# Nanobody side chains against a Sulfitobacter Hpt domain-containing protein

The target is an Hpt domain-containing protein from Sulfitobacter.

Target sequence: MNANFLAGLEKLREKFLAELSQRNASLKDAFSRLTAEDADENAIEDISWIAHKVSGSAATLGFKELGEQAARTERLILGTAGSHSADDAALRAEVTALIRLMDDPR

Starting nanobody, numbered sequentially along the chain: QLQLVESGGGLVQAGGSMRLSCAASGFSPRDTIGWHRQAPGKQRELVAKILAARITYDDSVKGRFTISRDNTKNTVYLQMNSLKVEDTAVYYCAATVPVGDERVTYWGQGTQVTVSS

Co-folded model of the target and the binder:
Amino acid sequence: MNANFLAGLEKLREKFLAELSQRNASLKDAFSRLTAEDADENAIEDISWIAHKVSGSAATLGFKELGEQAARTERLILGTAGSHSADDAALRAEVTALIRLMDDPR
Amino acid sequence: QLQLVESGGGLVQAGGSMRLSCAASGFSPRDTIGWHRQAPGKQRELVAKILAARITYDDSVKGRFTISRDNTKNTVYLQMNSLKVEDTAVYYCAATVPVGDERVTYWGQGTQVTVSS
């Protein structure tokens, strides 16, 4: 494997991890808005978009569990009907798992 | 080219039904598409929106209006039943897409719905 390719890949991983911290802060904020008493209907859209962005790059950069969790979270959001996502225990569990993997990516 | 074109508006008696269509050219099933309305002298307000299978309704229309999406025709529908005079407004189709790190909303030109008593 070419040494220039490996150095380039490691640089991409470093950039991904730096951006992931910011995305996790945004995800935690969206999650708090999702579970608030006056639930923000934009929160589910924000979570879906964050999950999509993470899913699109995590696996190819060596973070397979993170990529799988992000894809599962996005698929749940896009595949379920409902205007009251704050009461959806499955969605809350998937977002919680995603937050953990974004804090400690694997 | 991204484009939203509404149709189906007009005059209807209270208690009647009407179906609006929004041709949503260039938009993805991952994009949120919905209907807003603006009555005379009021702010534009959300009526209903759809993100894939996920649907949100304003409380004032729940049980009377149904939003649906036909991805094969790139069209979003609003079925409006049990119409009230208070539903009189210009109805706008809107789509929200991510562009970079921002959320951008595209608007149609609107279609008038008038509910007479």

All structures and binding effects described here are predictions, and none has been measured.

## The CDR loops and the target's acidic side chains

Problem: What happens when the binder's Arg30, in CDR1, changes to Tyr?

Solution: The result is a large predicted loss. Arg30 rests against target His52 and forms a salt bridge with target Glu74. Tyrosine has no positive charge to offer that glutamate, a plausible cause, though the variant cannot be placed reliably on the target.

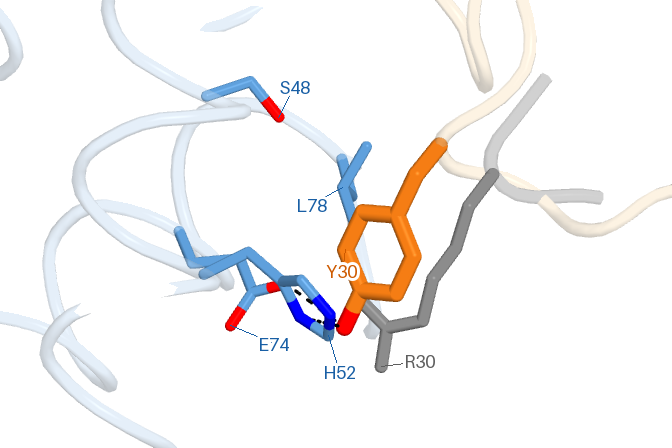
Arg30 to Tyr, with the old side chain gray, the new one orange, and target Ser48, His52, Glu74 and Leu78 blue. These views use one predicted model apiece and draw its polar contacts as dashes; some don't hold up in repeat predictions, and the text doesn't count them.

Problem: How does the binder fare with Lys49 to Tyr, in CDR2?

Solution: It ranks far lower. Lys49 makes a hydrogen bond to target Asn42 and a salt bridge with target Glu45. The tyrosine's position is uncertain, but a neutral ring cannot reproduce that charge pairing.

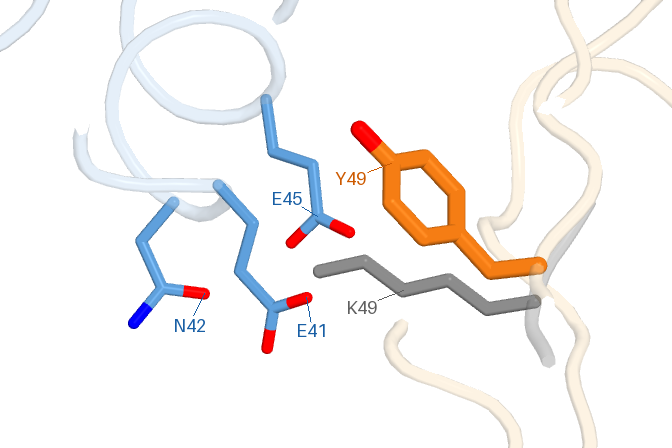
Lys49 to Tyr beside target Glu41, Asn42 and Glu45.

Problem: What about two binder replacements together, Thr56 to Leu in CDR2 and Asp101 to Arg in CDR3?

Solution: The modelled interaction gets weaker. Thr56 lies against target Glu41, while Asp101 only grazes target Trp49. One replacement removes a hydroxyl and the other reverses a charge, but without a dependable structure, the contacts cannot explain the loss.

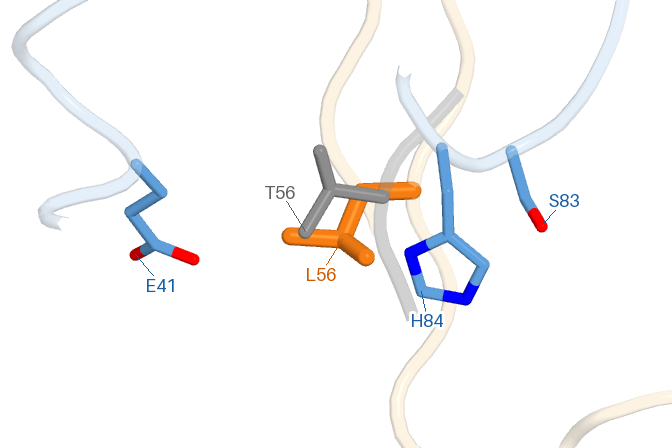
Thr56 to Leu with target Glu41, Ser83 and His84.

## CDR2 and the neighbouring helices

Problem: What does Arg54 to Ser do in the binder's CDR2?

Solution: It brings a predicted loss. Arg54 leans on target Ile44 and hydrogen-bonds to target Thr80 and the backbone of Ile77. Serine is probably too short to span this patch, although its contacts remain unresolved.

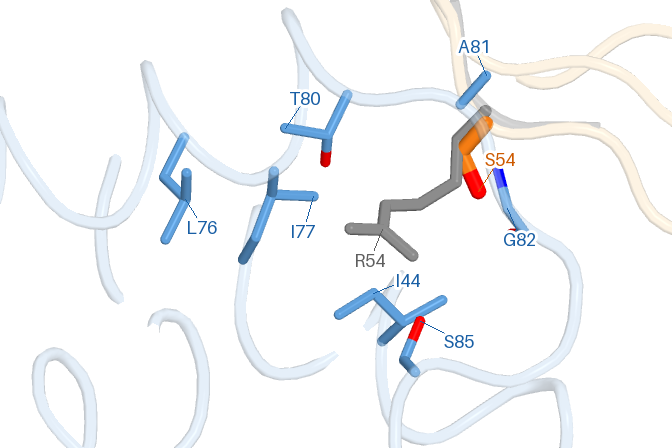
Arg54 to Ser, overlaid on the earlier pose, near target Ile44, Ile77 and Thr80.

Problem: And Arg54 to Gln, at the same binder position?

Solution: This also ranks lower than the current lead, with no trustworthy binding geometry. Glutamine can donate hydrogen bonds, so polarity alone seems insufficient here.

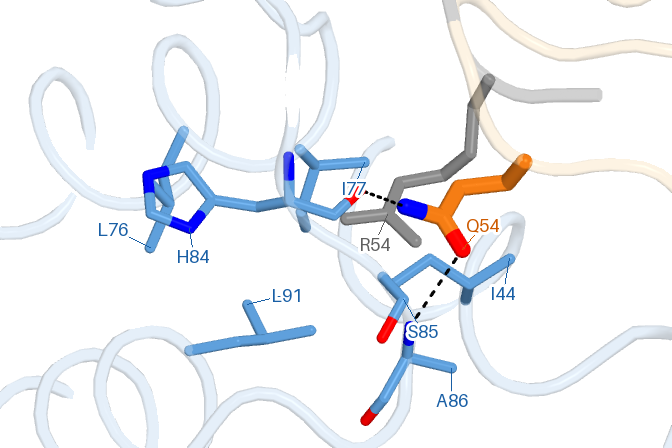
Arg54 to Gln near target Ile44, Leu76 and Ile77.

Problem: What follows from changing the binder's Lys49 to Ala?

Solution: The modelled interaction gets much weaker, and no clear arrangement emerges. A methyl group cannot make lysine's polar bonds to target Asn42 and Glu45. Since small alanine and bulky tyrosine both suffer, the missing amino group is a likelier cause than crowding.

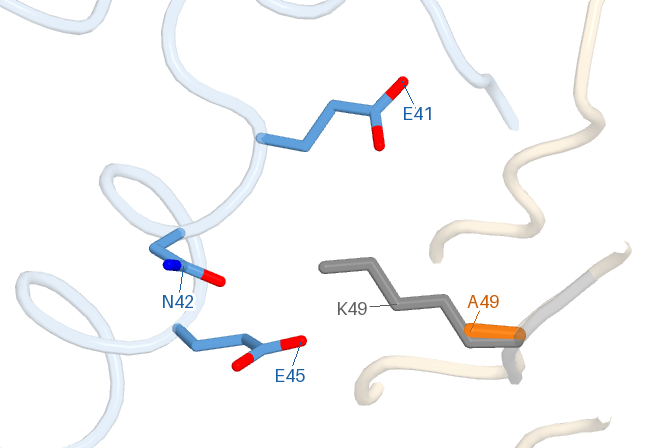
Lys49 to Ala, overlaid on the earlier pose, with target Glu41, Asn42 and Glu45.

Problem: How do Leu51 to Phe and Ile55 to Thr work together in the binder's CDR2?

Solution: They give a predicted gain, and the pair is carried forward as the current lead. Leu51 touches target Glu45 and Leu78; Phe51 keeps these and adds Ile44, Ser48 and Ile77. Ile55 only brushes target Gly82, and Thr55 has no lasting partner. Binder Ala53 gives up its backbone hydrogen bond with target Leu78, and binder Arg103 leaves target Asn42. The broad ring may cover the helical surface better, but this trial does not separate the two replacements.

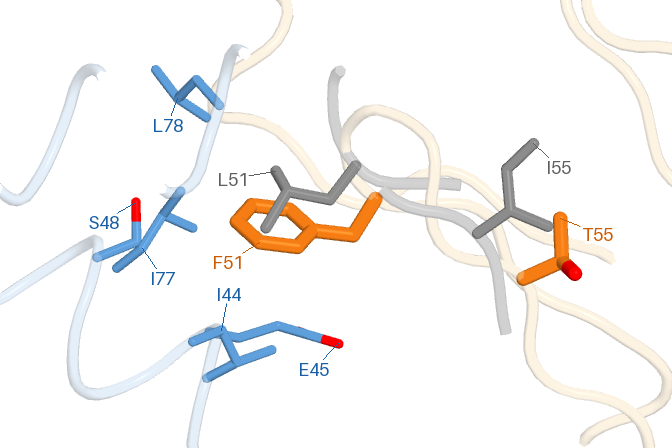
Leu51 to Phe and Ile55 to Thr with target Ile44, Glu45, Ser48, Ile77 and Leu78.

## Around target Glu45 and Ile44

Problem: What is the effect of Thr32 to Val in the binder's CDR1?

Solution: The design ranks higher, so Val32 joins the current lead. Threonine both touches and hydrogen-bonds to target Glu45, whereas the similarly shaped valine keeps only the packing. Perhaps the hydroxyl costs more to remove from water than its bond repays, but the contacts alone do not explain the gain.

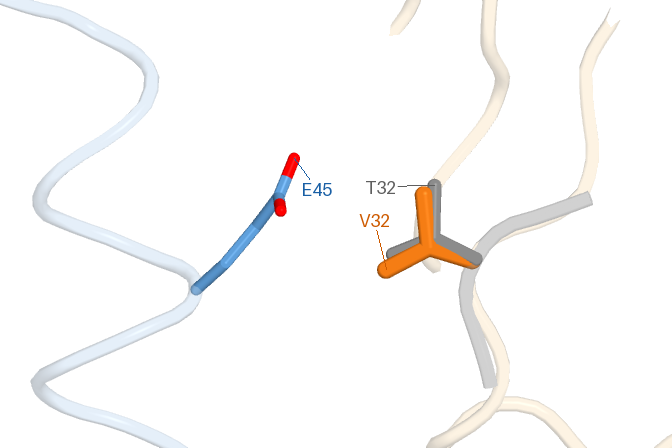
Thr32 to Val beside target Glu45.

Problem: Where do Arg30 to Gln and Phe51 to Pro leave the binder?

Solution: It ranks far lower. In the current lead, Arg30 hydrogen-bonds to target His52, touches Leu78 and pairs with Glu74, while Phe51 covers the patch around target Glu45 and Ile77. Glutamine drops the charge, and proline removes the aromatic ring and constrains the backbone. Either could matter, and the new complex is too uncertain to interpret.

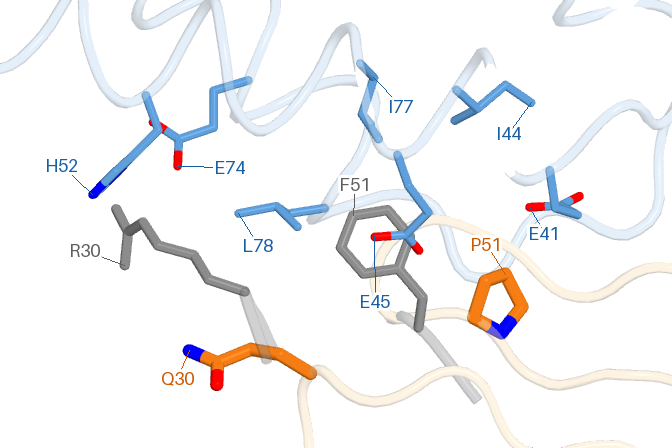
Arg30 to Gln and Phe51 to Pro with target Glu45, His52, Glu74, Ile77 and Leu78.

Problem: How does the binder respond to Lys49 to Ser?

Solution: The predicted loss is large. Lysine's bonds to target Asn42 and Glu45 disappear, and serine, presumably too short, finds no stable contact. Other links go too: binder Arg54 to the target's Ile77 backbone, binder Gly100 to target Lys53, and binder Arg103 to target Trp49. This suggests that Lys49 helps seat the wider interface.

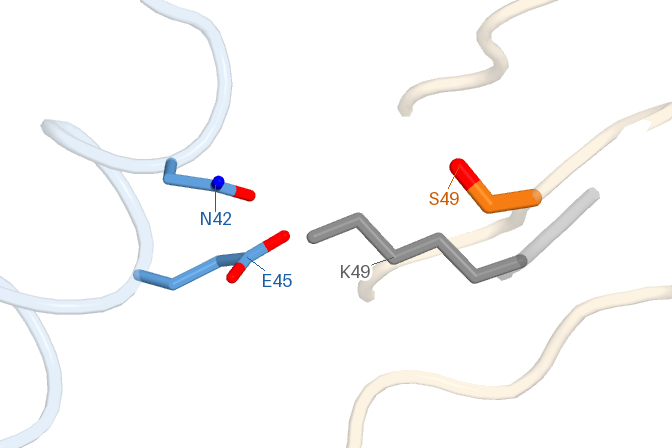
Lys49 to Ser with target Asn42 and Glu45.

Problem: What comes of changing the binder's Arg54 to Tyr?

Solution: The ranking is essentially unchanged, and the current lead keeps arginine. Tyrosine stays against target Ile44 but loses the packing and backbone hydrogen bond at Ile77. Set beside serine and glutamine, tried in an earlier background, this hints that enough bulk to cover Ile44 matters more than charge.

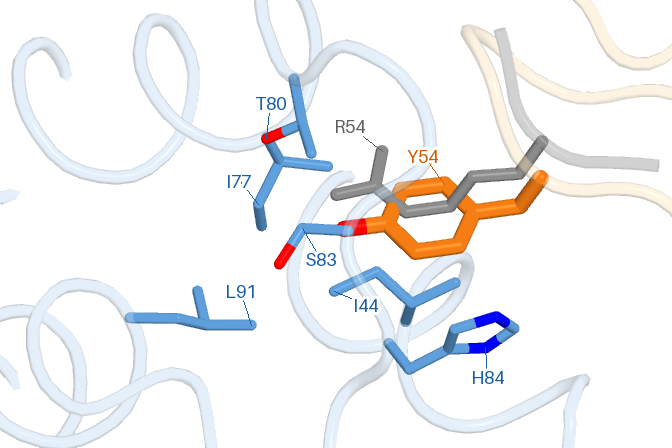
Arg54 to Tyr near target Ile44, Ile77 and Thr80.

## CDR3 and the wider interface

Problem: What do the binder replacements Ala53 to Asn, in CDR2, and Gly100 to Ala, in CDR3, do together?

Solution: The modelled interaction stays about level, and neither is kept. Ala53 touches target Ala81; asparagine also reaches target Thr80 and hydrogen-bonds to its backbone. Binder position 100 bonds to target Lys53 through its own backbone, which alanine preserves. The added hydrogen bond may merely replace one with water.

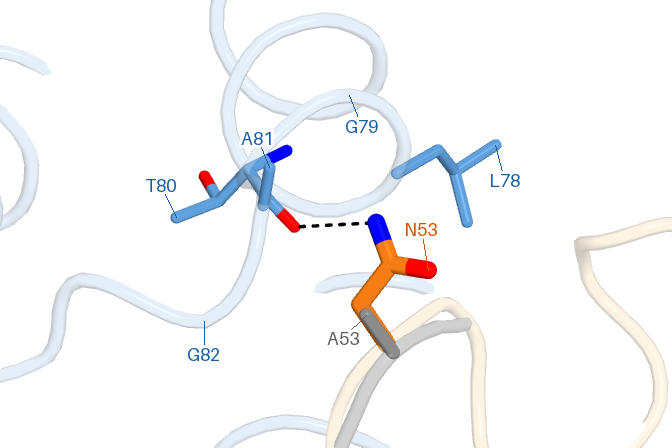
Ala53 to Asn beside target Leu78 through Gly82.

Problem: How does pairing Arg30 to Val with Lys49 to Thr affect the binder?

Solution: A large predicted loss follows, with no reliable placement on the target. These short, neutral side chains cannot form the salt bridges that Arg30 makes with target Glu74 and Lys49 with target Glu45. That fits the single replacements at both positions, though each one's share is unknown.

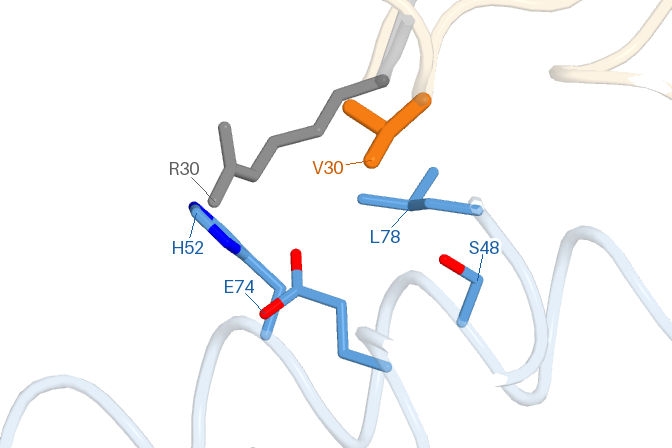
Arg30 to Val with target Ser48, His52, Glu74 and Leu78.

Problem: What does Asp101 to Leu do in the binder's CDR3?

Solution: The modelled interaction gets stronger, and Leu101 enters the current lead. Aspartate forms a salt bridge with target Lys53, whereas leucine settles against target Arg23, whose carbon stem can suit a nonpolar neighbour. Binder Arg103 gains a salt bridge with target Glu45, and both touches Asn42 and hydrogen-bonds to its backbone. Meanwhile, binder Phe51 releases target Leu78, and binder Gly100 loses its bond to Lys53. The benefit may come from CDR3 resettling as a whole.

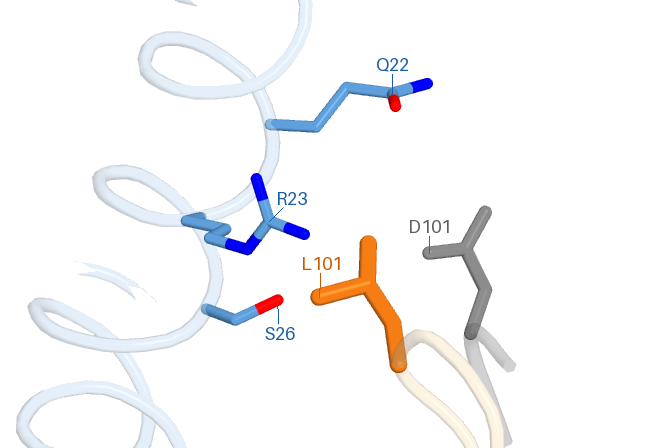
Asp101 to Leu, with the old binder overlaid on the new pose, near target Gln22, Arg23 and Ser26.

Problem: What happens to the binder with Val32 to Thr and Ala53 to His?

Solution: It ranks far lower. Val32 now touches target Glu45 and Trp49; threonine regains the Glu45 hydrogen bond but loses Trp49. His53 sits against target Ala81, as alanine does. Binder Phe51 picks up target Ile44 and Leu78, but binder Arg30 loses its backbone hydrogen bond to Trp49, and binder Arg103 its packing against target Asn42. The earlier preference for valine suggests that threonine contributes, although histidine's bulk may too.

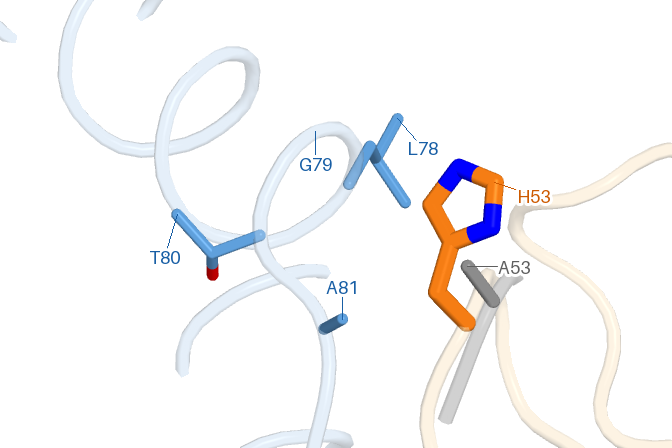
Ala53 to His beside target Leu78 through Ala81.

Problem: How does the binder do with Val32 to Ile and Leu101 to Asp?

Solution: The outcome is a predicted loss. Ile32, though larger than valine, retains target Glu45 but not Trp49, and Asp101 trades target Arg23 for the Lys53 salt bridge. Binder Arg30 and Phe51 gain packing around target Leu78, while binder Arg54 loses its bond to target Thr80 and binder Arg103 its hold on target Asn42. Undoing Leu101 could account for the decline, so isoleucine's own effect is unclear.

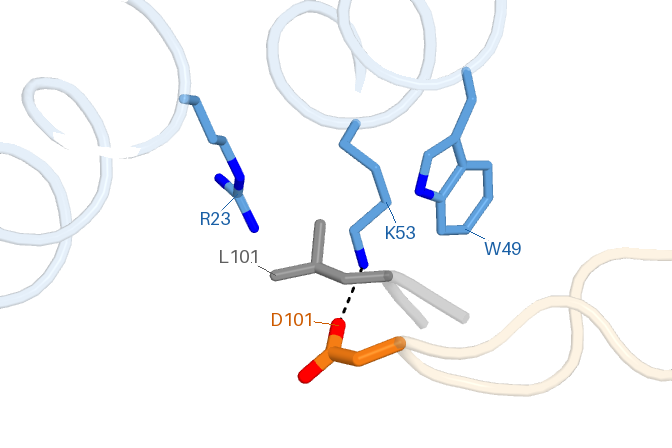
Leu101 to Asp, with the old binder overlaid on the new pose, near target Arg23, Trp49 and Lys53.

## The whole interface

The best design carries Thr32 to Val, Leu51 to Phe, Ile55 to Thr and Asp101 to Leu. It ranks far higher than the start, and its interface is predicted with moderate confidence.

Final sequence: QLQLVESGGGLVQAGGSMRLSCAASGFSPRDVIGWHRQAPGKQRELVAKIFAARTTYDDSVKGRFTISRDNTKNTVYLQMNSLKVEDTAVYYCAATVPVGLERVTYWGQGTQVTVSS

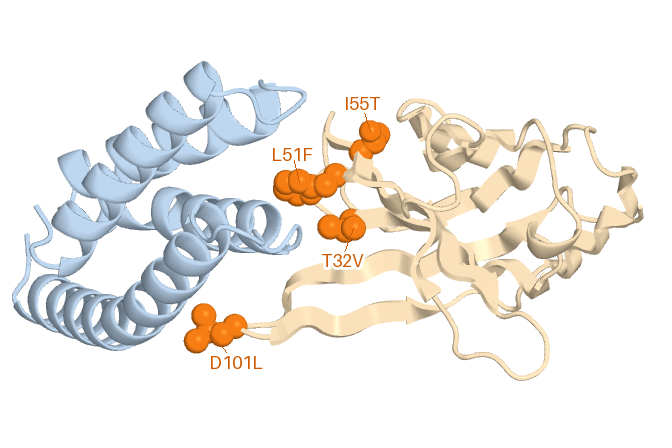
The final complex, with the target pale blue, the binder pale orange and the side chains that differ from the start as orange spheres.

Above all, the predictions favor long, positive side chains at binder positions 30 and 49: arginine facing target His52 and Glu74, and lysine facing target Asn42 and Glu45. Binder Arg103 also pairs with target Glu45 and Asp46, though no trial varies it. Binder position 54 appears to need a large side chain, arginine or tyrosine, against target Ile44.

Around these anchors, the predictions favor nonpolar binder residues: Val32 against target Glu45 and Trp49, Leu101 against target Arg23, and Phe51, introduced together with Thr55, against target Glu45, Ser48 and Ile77. They argue against removing the charge at binder position 30 or 49, or shortening position 54 to serine or glutamine. They also caution against keeping a polar contact for its own sake, since binder Thr32 and Asp101 both make such contacts yet rank below valine and leucine.